Engineer: The target is a Roadblock/LAMTOR2 domain-containing protein from a Thiotrichaceae bacterium, or possibly one domain of it.

Target sequence: MDVTSEIVDKVTHQHHGQRAPDEVIAQILSALNGLKNDSDDIVAAIVTSSDGLPWAQVLPDNFDVKRFSAMSSAILALSITMAREAGRGDTKNLMVEADNGNIYVLQAGPTLLLTVFTKATTNMGLTLAHTRGAAEQIDQIKINYDATQS

Starting minibinder, 69 residues: MTGAEQLRRSIETHIAMTEAEGGLSPEVQKKLAKLKELAAMNFDDKDVPKIAVEMVRTYNEILDALKKQ

The two are predicted to dock like this:
């Protein structure tokens, strides 16, 4: 009996329940590539669990996916707190507008986040519309997968 | 789900991700212990701004220390 293997299994199941399923990852990667093809302004995109566990990404080589995934989950927590404290209800999305580009953090259903990084001179309305479409597609991929597991 | 509940789950996820690296140096273990302290705190929504900053800072330090291994 391998005691080390049993311990690793217990830790994994206690905290987030599930690893990202490979077939879901592949479909999400296809959606992210479609998003980049539809919008020239998108530099990088990351899909994580709401907790910040990376699932899929299309990134330049110099992006630190774990660092930005952790930041996305933390800013989500702040946003949920801020929206609730201000009486605004549920958080829909976040945008950080910066000198060299923008960052959009969108919920892709109840369990996933889509974080997108753009160029500075983007058409913000069109890029947001494409990003919302991708988030909806990613949510649908997860919904379809969950339906096959019941 | 509240912001505090979301943040607690995120801290726990990052603890699990760090433990999954294996072969952790004493420096990484020290930083991991800090994350575990944050997860064990009885914090609520009023604490989220402070705890969120501490979580990100600590996890970034873990990532930097892992690159040195």
């Amino acid at each position: 009996m391998d005691v080390t293997s049993e311990i690793v299994d217990k830790v994994t199941h206690q905290h987030h329940g599930q690893r990202a399923p490979d077939e879901v990852i592949a479909q999400i990667l296809s959606a992210l590539n479609g998003l980049k093809n539809d919008s020239d302004d998108i530099v990088a995109a990351i899909v994580t669990s709401s907790d910040g566990l990376p699932w899929a990404q299309v990134l330049p080589d110099n992006f630190d996916v774990k660092r930005f995934s952790a930041m996305s989950s933390a800013i989500l927590a702040l946003s949920i707190t801020m929206a609730r404290e201000a009486g605004r209800g549920d958080t829909k999305n976040l945008m950080v507008e910066a000198d060299n580009g923008n960052i959009y953090v969108l919920q892709a259903g109840p369990t996933l986040l889509l974080t997108v990084f753009t160029k500075a001179t983007t058409n913000m309305g069109l890029t947001l519309a494409h990003t919302r479409g991708a988030a909806e597609q990613i949510d649908q991929i997860k919904i379809n997968y969950d339906a096959t597991q019941s | 789900m509240t912001g505090a509940e979301q943040l607690r789950r995120s801290i726990e996820t990052h603890i699990a991700m760090t433990e999954a690296e294996g072969g952790l140096s004493p420096e990484v273990q020290k930083k991991l212990a800090k994350l575990k302290e944050l997860a064990a705190m009885n914090f609520d929504d009023k604490d989220v701004p402070k705890i969120a900053v501490e979580m990100v800072r600590t996890y970034n330090e873990i990532l930097d220390a892992l690159k040195k291994q």

What is the site like?

Analyst: The binder's first and third helices lie against the target's loop from S50 to P54 and a helix that runs from basic K66 and R67 into a largely nonpolar stretch. All structures and binding outcomes here are computed predictions, not measurements.

Engineer: The starting design is our running best. The first trial is L to M at position 63, where the third helix rests against target K66 and R67. Does that weaken the interaction?

Analyst: Yes, it weakens the predicted interaction. The variant has no reliable pose, so I can only infer that branched leucine fits those side chains' hydrocarbon stems better than flexible methionine.

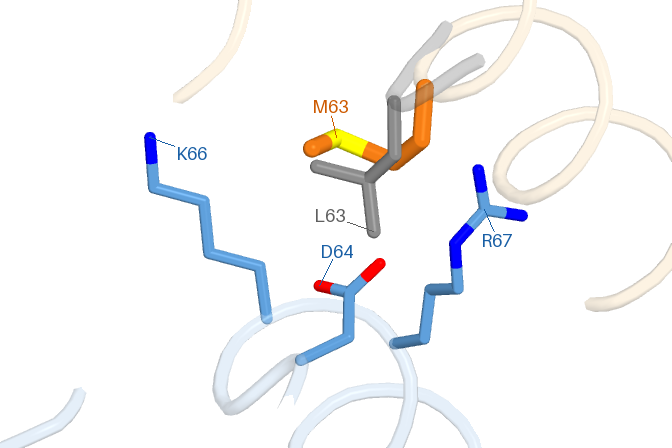
L to M at position 63, with the old side chain gray, the new one orange, and target D64, K66 and R67 blue. Only one of the repeated predictions is pictured each time, with dashes for its possible hydrogen bonds; the text counts only contacts that most of the models share.

Engineer: In the first helix, binder R9 grazes target D51. With R to S at position 9, does the variant retain less affinity than the running best?

Analyst: No, it is predicted to retain about the same. Serine hydrogen-bonds to D51, perhaps merely replacing a bond to water. Arginine stays.

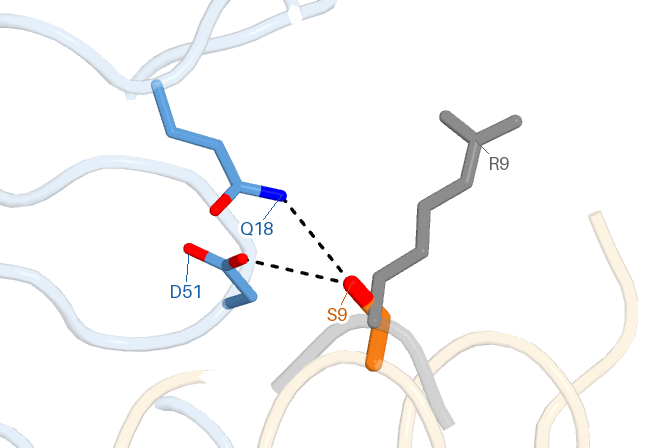
R to S at position 9, with target Q18 and D51.

Engineer: Next come S to I at position 10, Y to R at position 59 and K to I at position 67. Binder S10 hydrogen-bonds to target S73 and the D51 backbone, Y59 contacts target K66 and A70, and K67 pairs with target D64. Gain, loss, or wash?

Analyst: A large predicted loss, with no dependable pose. Isoleucine side chains cannot make those polar bonds, and arginine brings positive charge toward target K66. Any of the three substitutions could contribute.

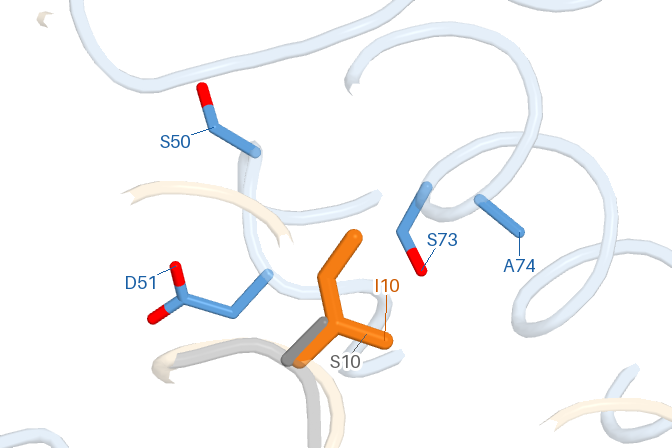
S to I at position 10, laid onto the earlier design's pose, with target S50, D51, S73 and A74.

Engineer: What does Y to L at position 59 do to affinity, replacing the ring that lies against target K66 and A70?

Analyst: It lowers predicted affinity. The placement is uncertain, but leucine probably lacks the reach and flat surface to cover that patch.

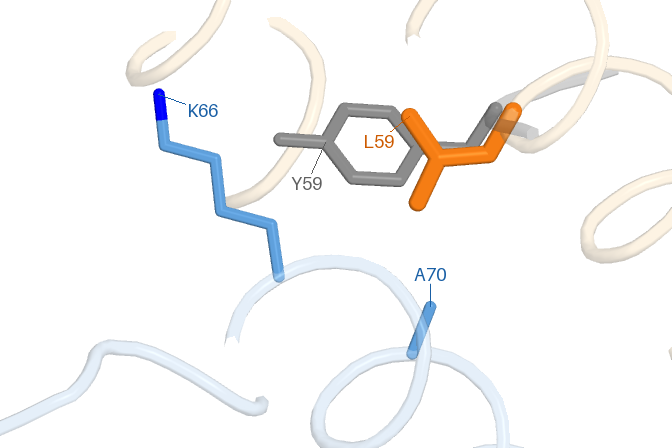
Y to L at position 59, with target K66 and A70.

Engineer: Binder A52, in the third helix, just brushes target A74. Does A to K at position 52 weaken the interaction?

Analyst: Yes, the modelled interaction weakens, and no clear pose emerges. A long, charged side chain likely suits this nonpolar stretch poorly.

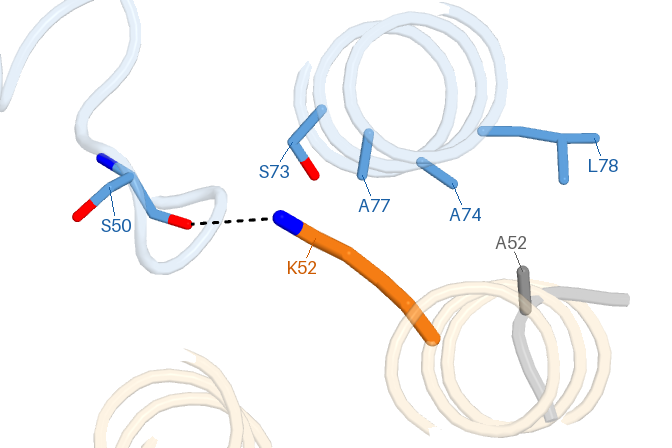
A to K at position 52, with target S50, S73, A74, A77 and L78.

Engineer: Now S to H at position 10, D to S at position 64 and K to R at position 67. Binder S10 bonds to target D51 and S73, binder D64 pairs with target R67, and binder K67 with target D64. Does this variant retain less affinity?

Analyst: Yes, it is predicted to retain far less. Without a trustworthy pose, the causes are conjecture: histidine may crowd the target loop, and serine gives up a salt bridge. The trial isolates no single substitution.

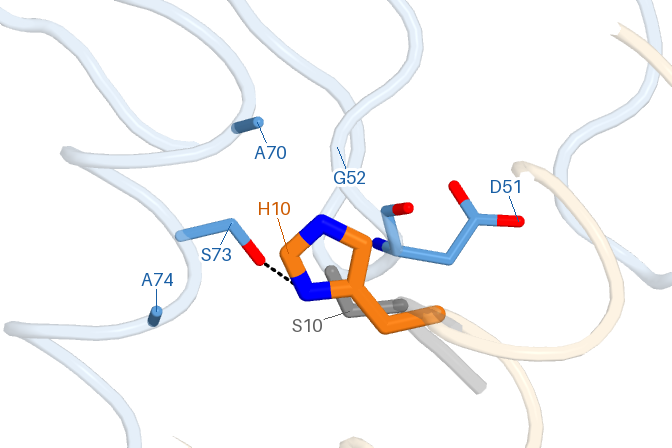
S to H at position 10, with target D51, G52, A70, S73 and A74.

Engineer: Take R to K at position 9, G to N at position 23 and Y to L at position 59. Binder R9 skims target D51, loop residue G23 has no consistent partner, and Y59 meets target K66 and A70. Gain, loss, or wash?

Analyst: A predicted loss, with the contacts unresolved. The leucine substitution is unfavorable alone, so it may account for this too.

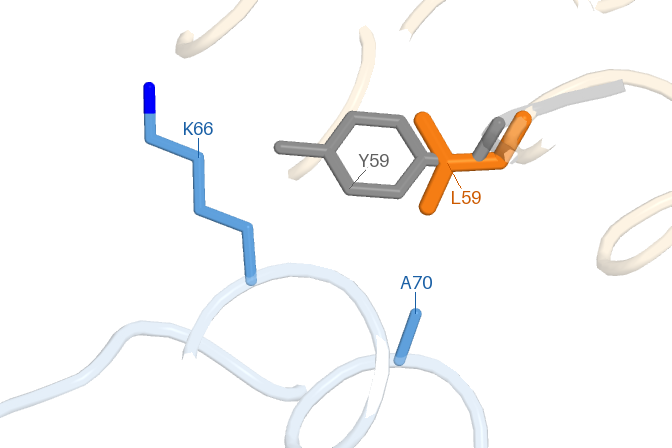
Y to L at position 59, with target K66 and A70.

Engineer: Binder E12, in the first helix, makes no lasting contact. What does E to Q at position 12 do to affinity?

Analyst: Nothing meaningful; computed affinity holds steady. Glutamine finds no partner either, suggesting the charge matters little. Glutamate stays.

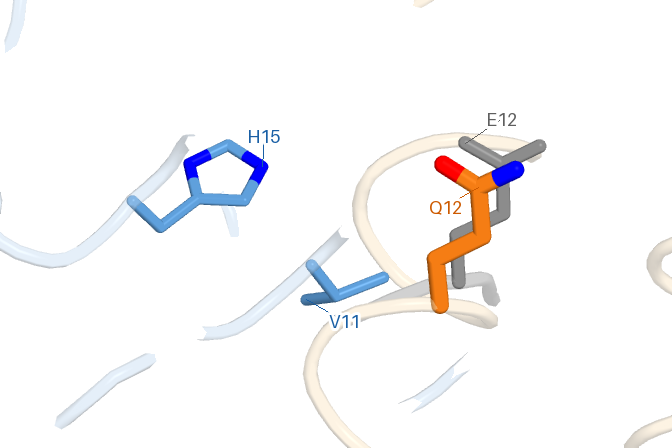
E to Q at position 12, with target V11 and H15.

Engineer: Binder V56, in the third helix, sits against target M71. Does V to F at position 56 weaken the interaction?

Analyst: Yes, the predicted interaction is much weaker. There is no reliable pose, but the ring plausibly overfills a space suited to valine.

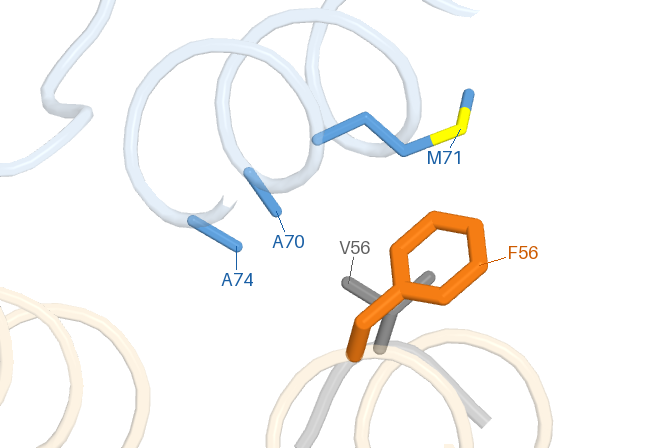
V to F at position 56, with target A70, M71 and A74.

Engineer: Earlier in that helix, binder P49 leans on target L78. Does P to A at position 49 leave less affinity?

Analyst: No, predicted affinity is about the same. Alanine only grazes L78, so close packing here seems dispensable. Proline stays.

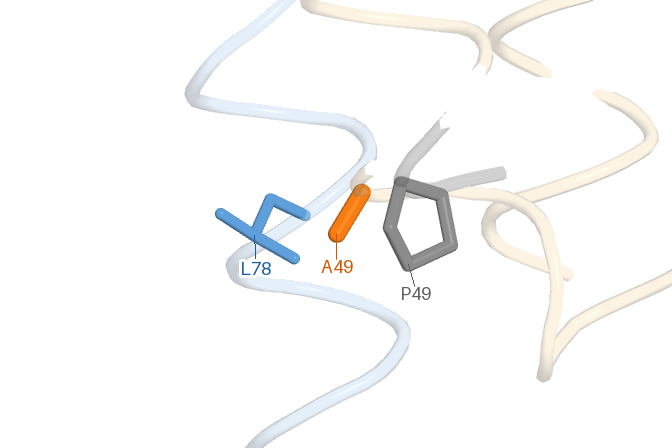
P to A at position 49, with target L78.

Engineer: Quick check on T to K at position 13, where the first helix meets target D51 and L53: gain, loss, or wash?

Analyst: A predicted loss, with no settled pose. Although lysine could in principle pair with D51, compact threonine probably fits against the loop better.

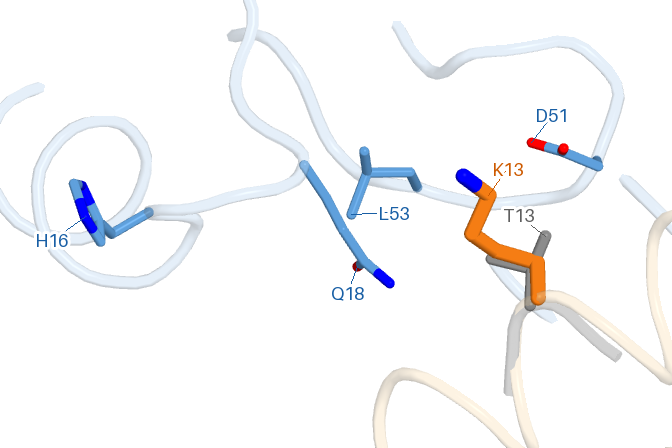
T to K at position 13, with target H16, Q18, D51 and L53.

Engineer: Binder N60, in the third helix, touches and hydrogen-bonds to target R67. What does N to G at position 60 do to affinity?

Analyst: It raises predicted affinity, and the variant becomes the running best. Glycine loses the bond and hardly reaches R67, so the contacts don't explain the gain.

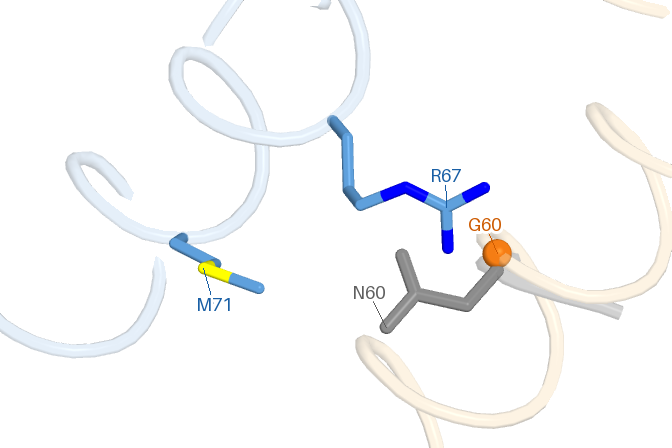
N to G at position 60, with target R67 and M71.

Engineer: Binder E21, in the first helix, forms a salt bridge with target K66. Does E to K at position 21 weaken the interaction?

Analyst: Yes, it weakens the computed interaction. The new lysine sits near K66, likely turning attraction into repulsion.

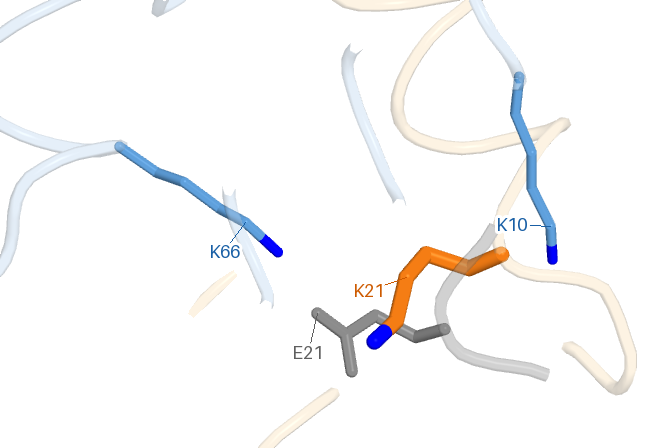
E to K at position 21, with target K10 and K66.

Engineer: Back at the proline against target L78, does P to I at position 49 leave less affinity than the running best has?

Analyst: Yes, the variant is predicted to retain less. Isoleucine still contacts L78, leaving the cause unclear. Since alanine is tolerated, bulk or branching is a likelier problem than losing proline.

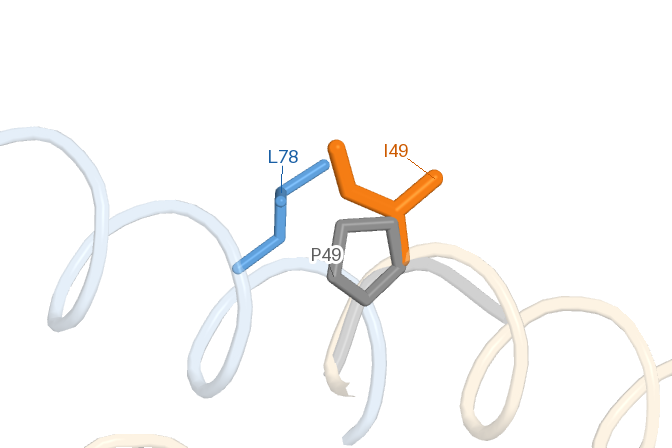
P to I at position 49, with target L78.

Engineer: Binder Q6, in the first helix, hydrogen-bonds to the target's S50 backbone and touches S50, L76, A77 and I80. Is Q to L at position 6 a gain, loss, or wash?

Analyst: A predicted gain, and it is carried forward. Leucine nestles against target S50, D51, L76 and A77. The hydrogen bond and I80 contact go, and binder L7 and V48 lose touch with target A77. A nonpolar side chain apparently suits this partly hydrophobic patch enough to compensate.

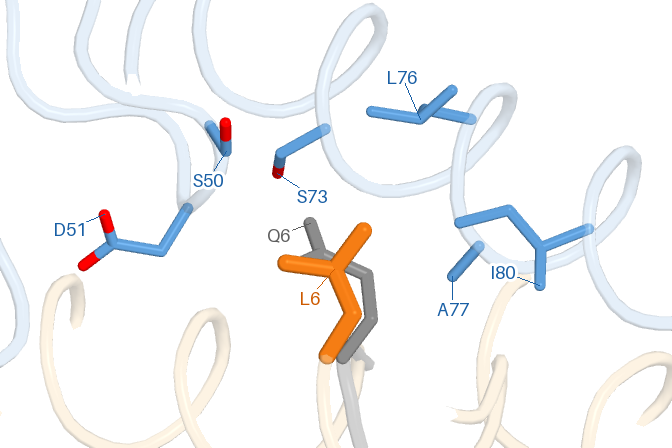
Q to L at position 6, with target S50, D51, S73, L76, A77 and I80.

Engineer: Now S to T at position 10, E to L at position 12 and M to F at position 55. Binder S10 bonds to target D51 and S73, E12 has no regular partner, and M55, in the third helix, brushes target A70 and S73. What do these do to affinity?

Analyst: They raise predicted affinity, and all three enter the running best. Binder T10 touches target D51 and S73 without serine's hydrogen bonds, L12 reaches target I7, and F55 covers target A70 and A74. Binder R9 now contacts target V3 and I7 and forms a salt bridge with E6, while binder Y59 loses target K66. Added nonpolar burial and engagement of the target's N-terminal helix may explain the gain, but no substitution can be credited alone.

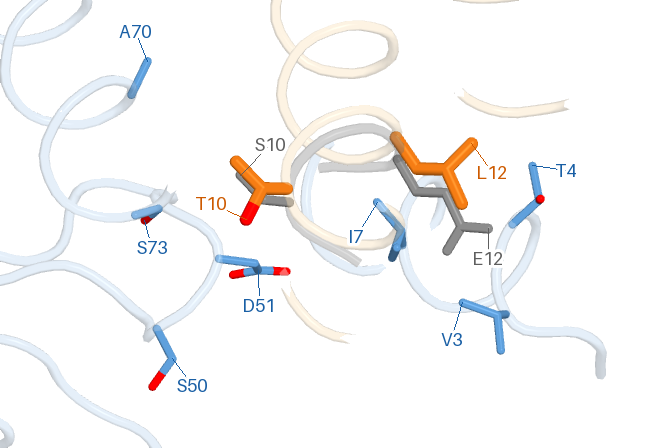
S to T at position 10 and E to L at position 12, with target V3, T4, I7, S50, D51, A70 and S73.

Engineer: Binder A16, in the first helix, lies against target V8 and V11. Does A to Y at position 16 weaken the interaction?

Analyst: Yes, the predicted interaction weakens. Tyrosine touches target V11, T12 and H15, while binder L12 gains target V11 and binder T13 gains target H15. However, binder L6 loses target D51, and R9 loses target V3 and the E6 salt bridge. The ring may shift how the helices meet, costing more than it adds.

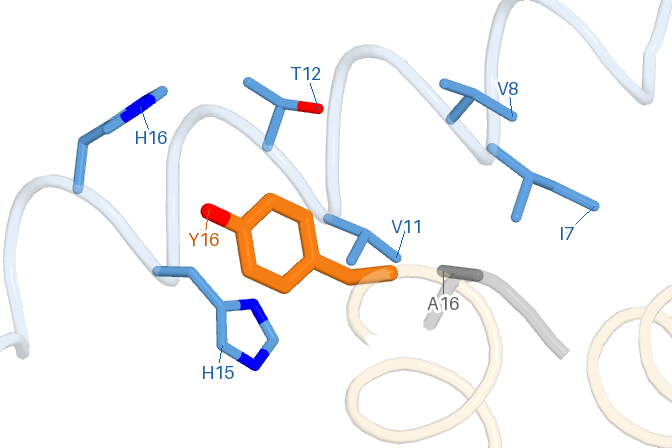
A to Y at position 16, with target I7, V8, V11, T12, H15 and H16.

Engineer: Which design is best overall?

Analyst: The one combining Q to L at position 6, S to T at position 10, E to L at position 12, M to F at position 55 and N to G at position 60. It is predicted to bind far better than the start, with a confidently modelled interface.

Final sequence: MTGAELLRRTILTHIAMTEAEGGLSPEVQKKLAKLKELAAMNFDDKDVPKIAVEFVRTYGEILDALKKQ

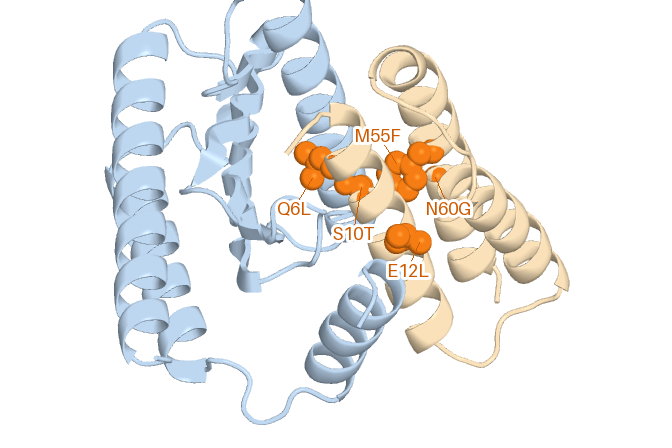
The final complex, with the target pale blue, the binder pale orange, and side chains that differ from the start as orange spheres.

Engineer: So what does this target want from a binder?

Analyst: On the binder's first helix, the predictions favor leucine at 6 against target L76 and A77, compact residues at 10 and 13 beside the target loop, alanine at 16, and an acid at 21 facing target K66. On the third, they favor small residues at 49 and 52, valine at 56 against target M71, tyrosine at 59 over target A70, glycine at 60 and leucine at 63. Leucine at 12 and phenylalanine at 55 are supported only together with threonine at 10. The salt bridges from binder D64 and K67 persist, though neither is tested alone.

The predictions disfavor lysine at 13, 21 or 52, added bulk at 16, 49 or 56, leucine in place of the ring at 59, and methionine at 63.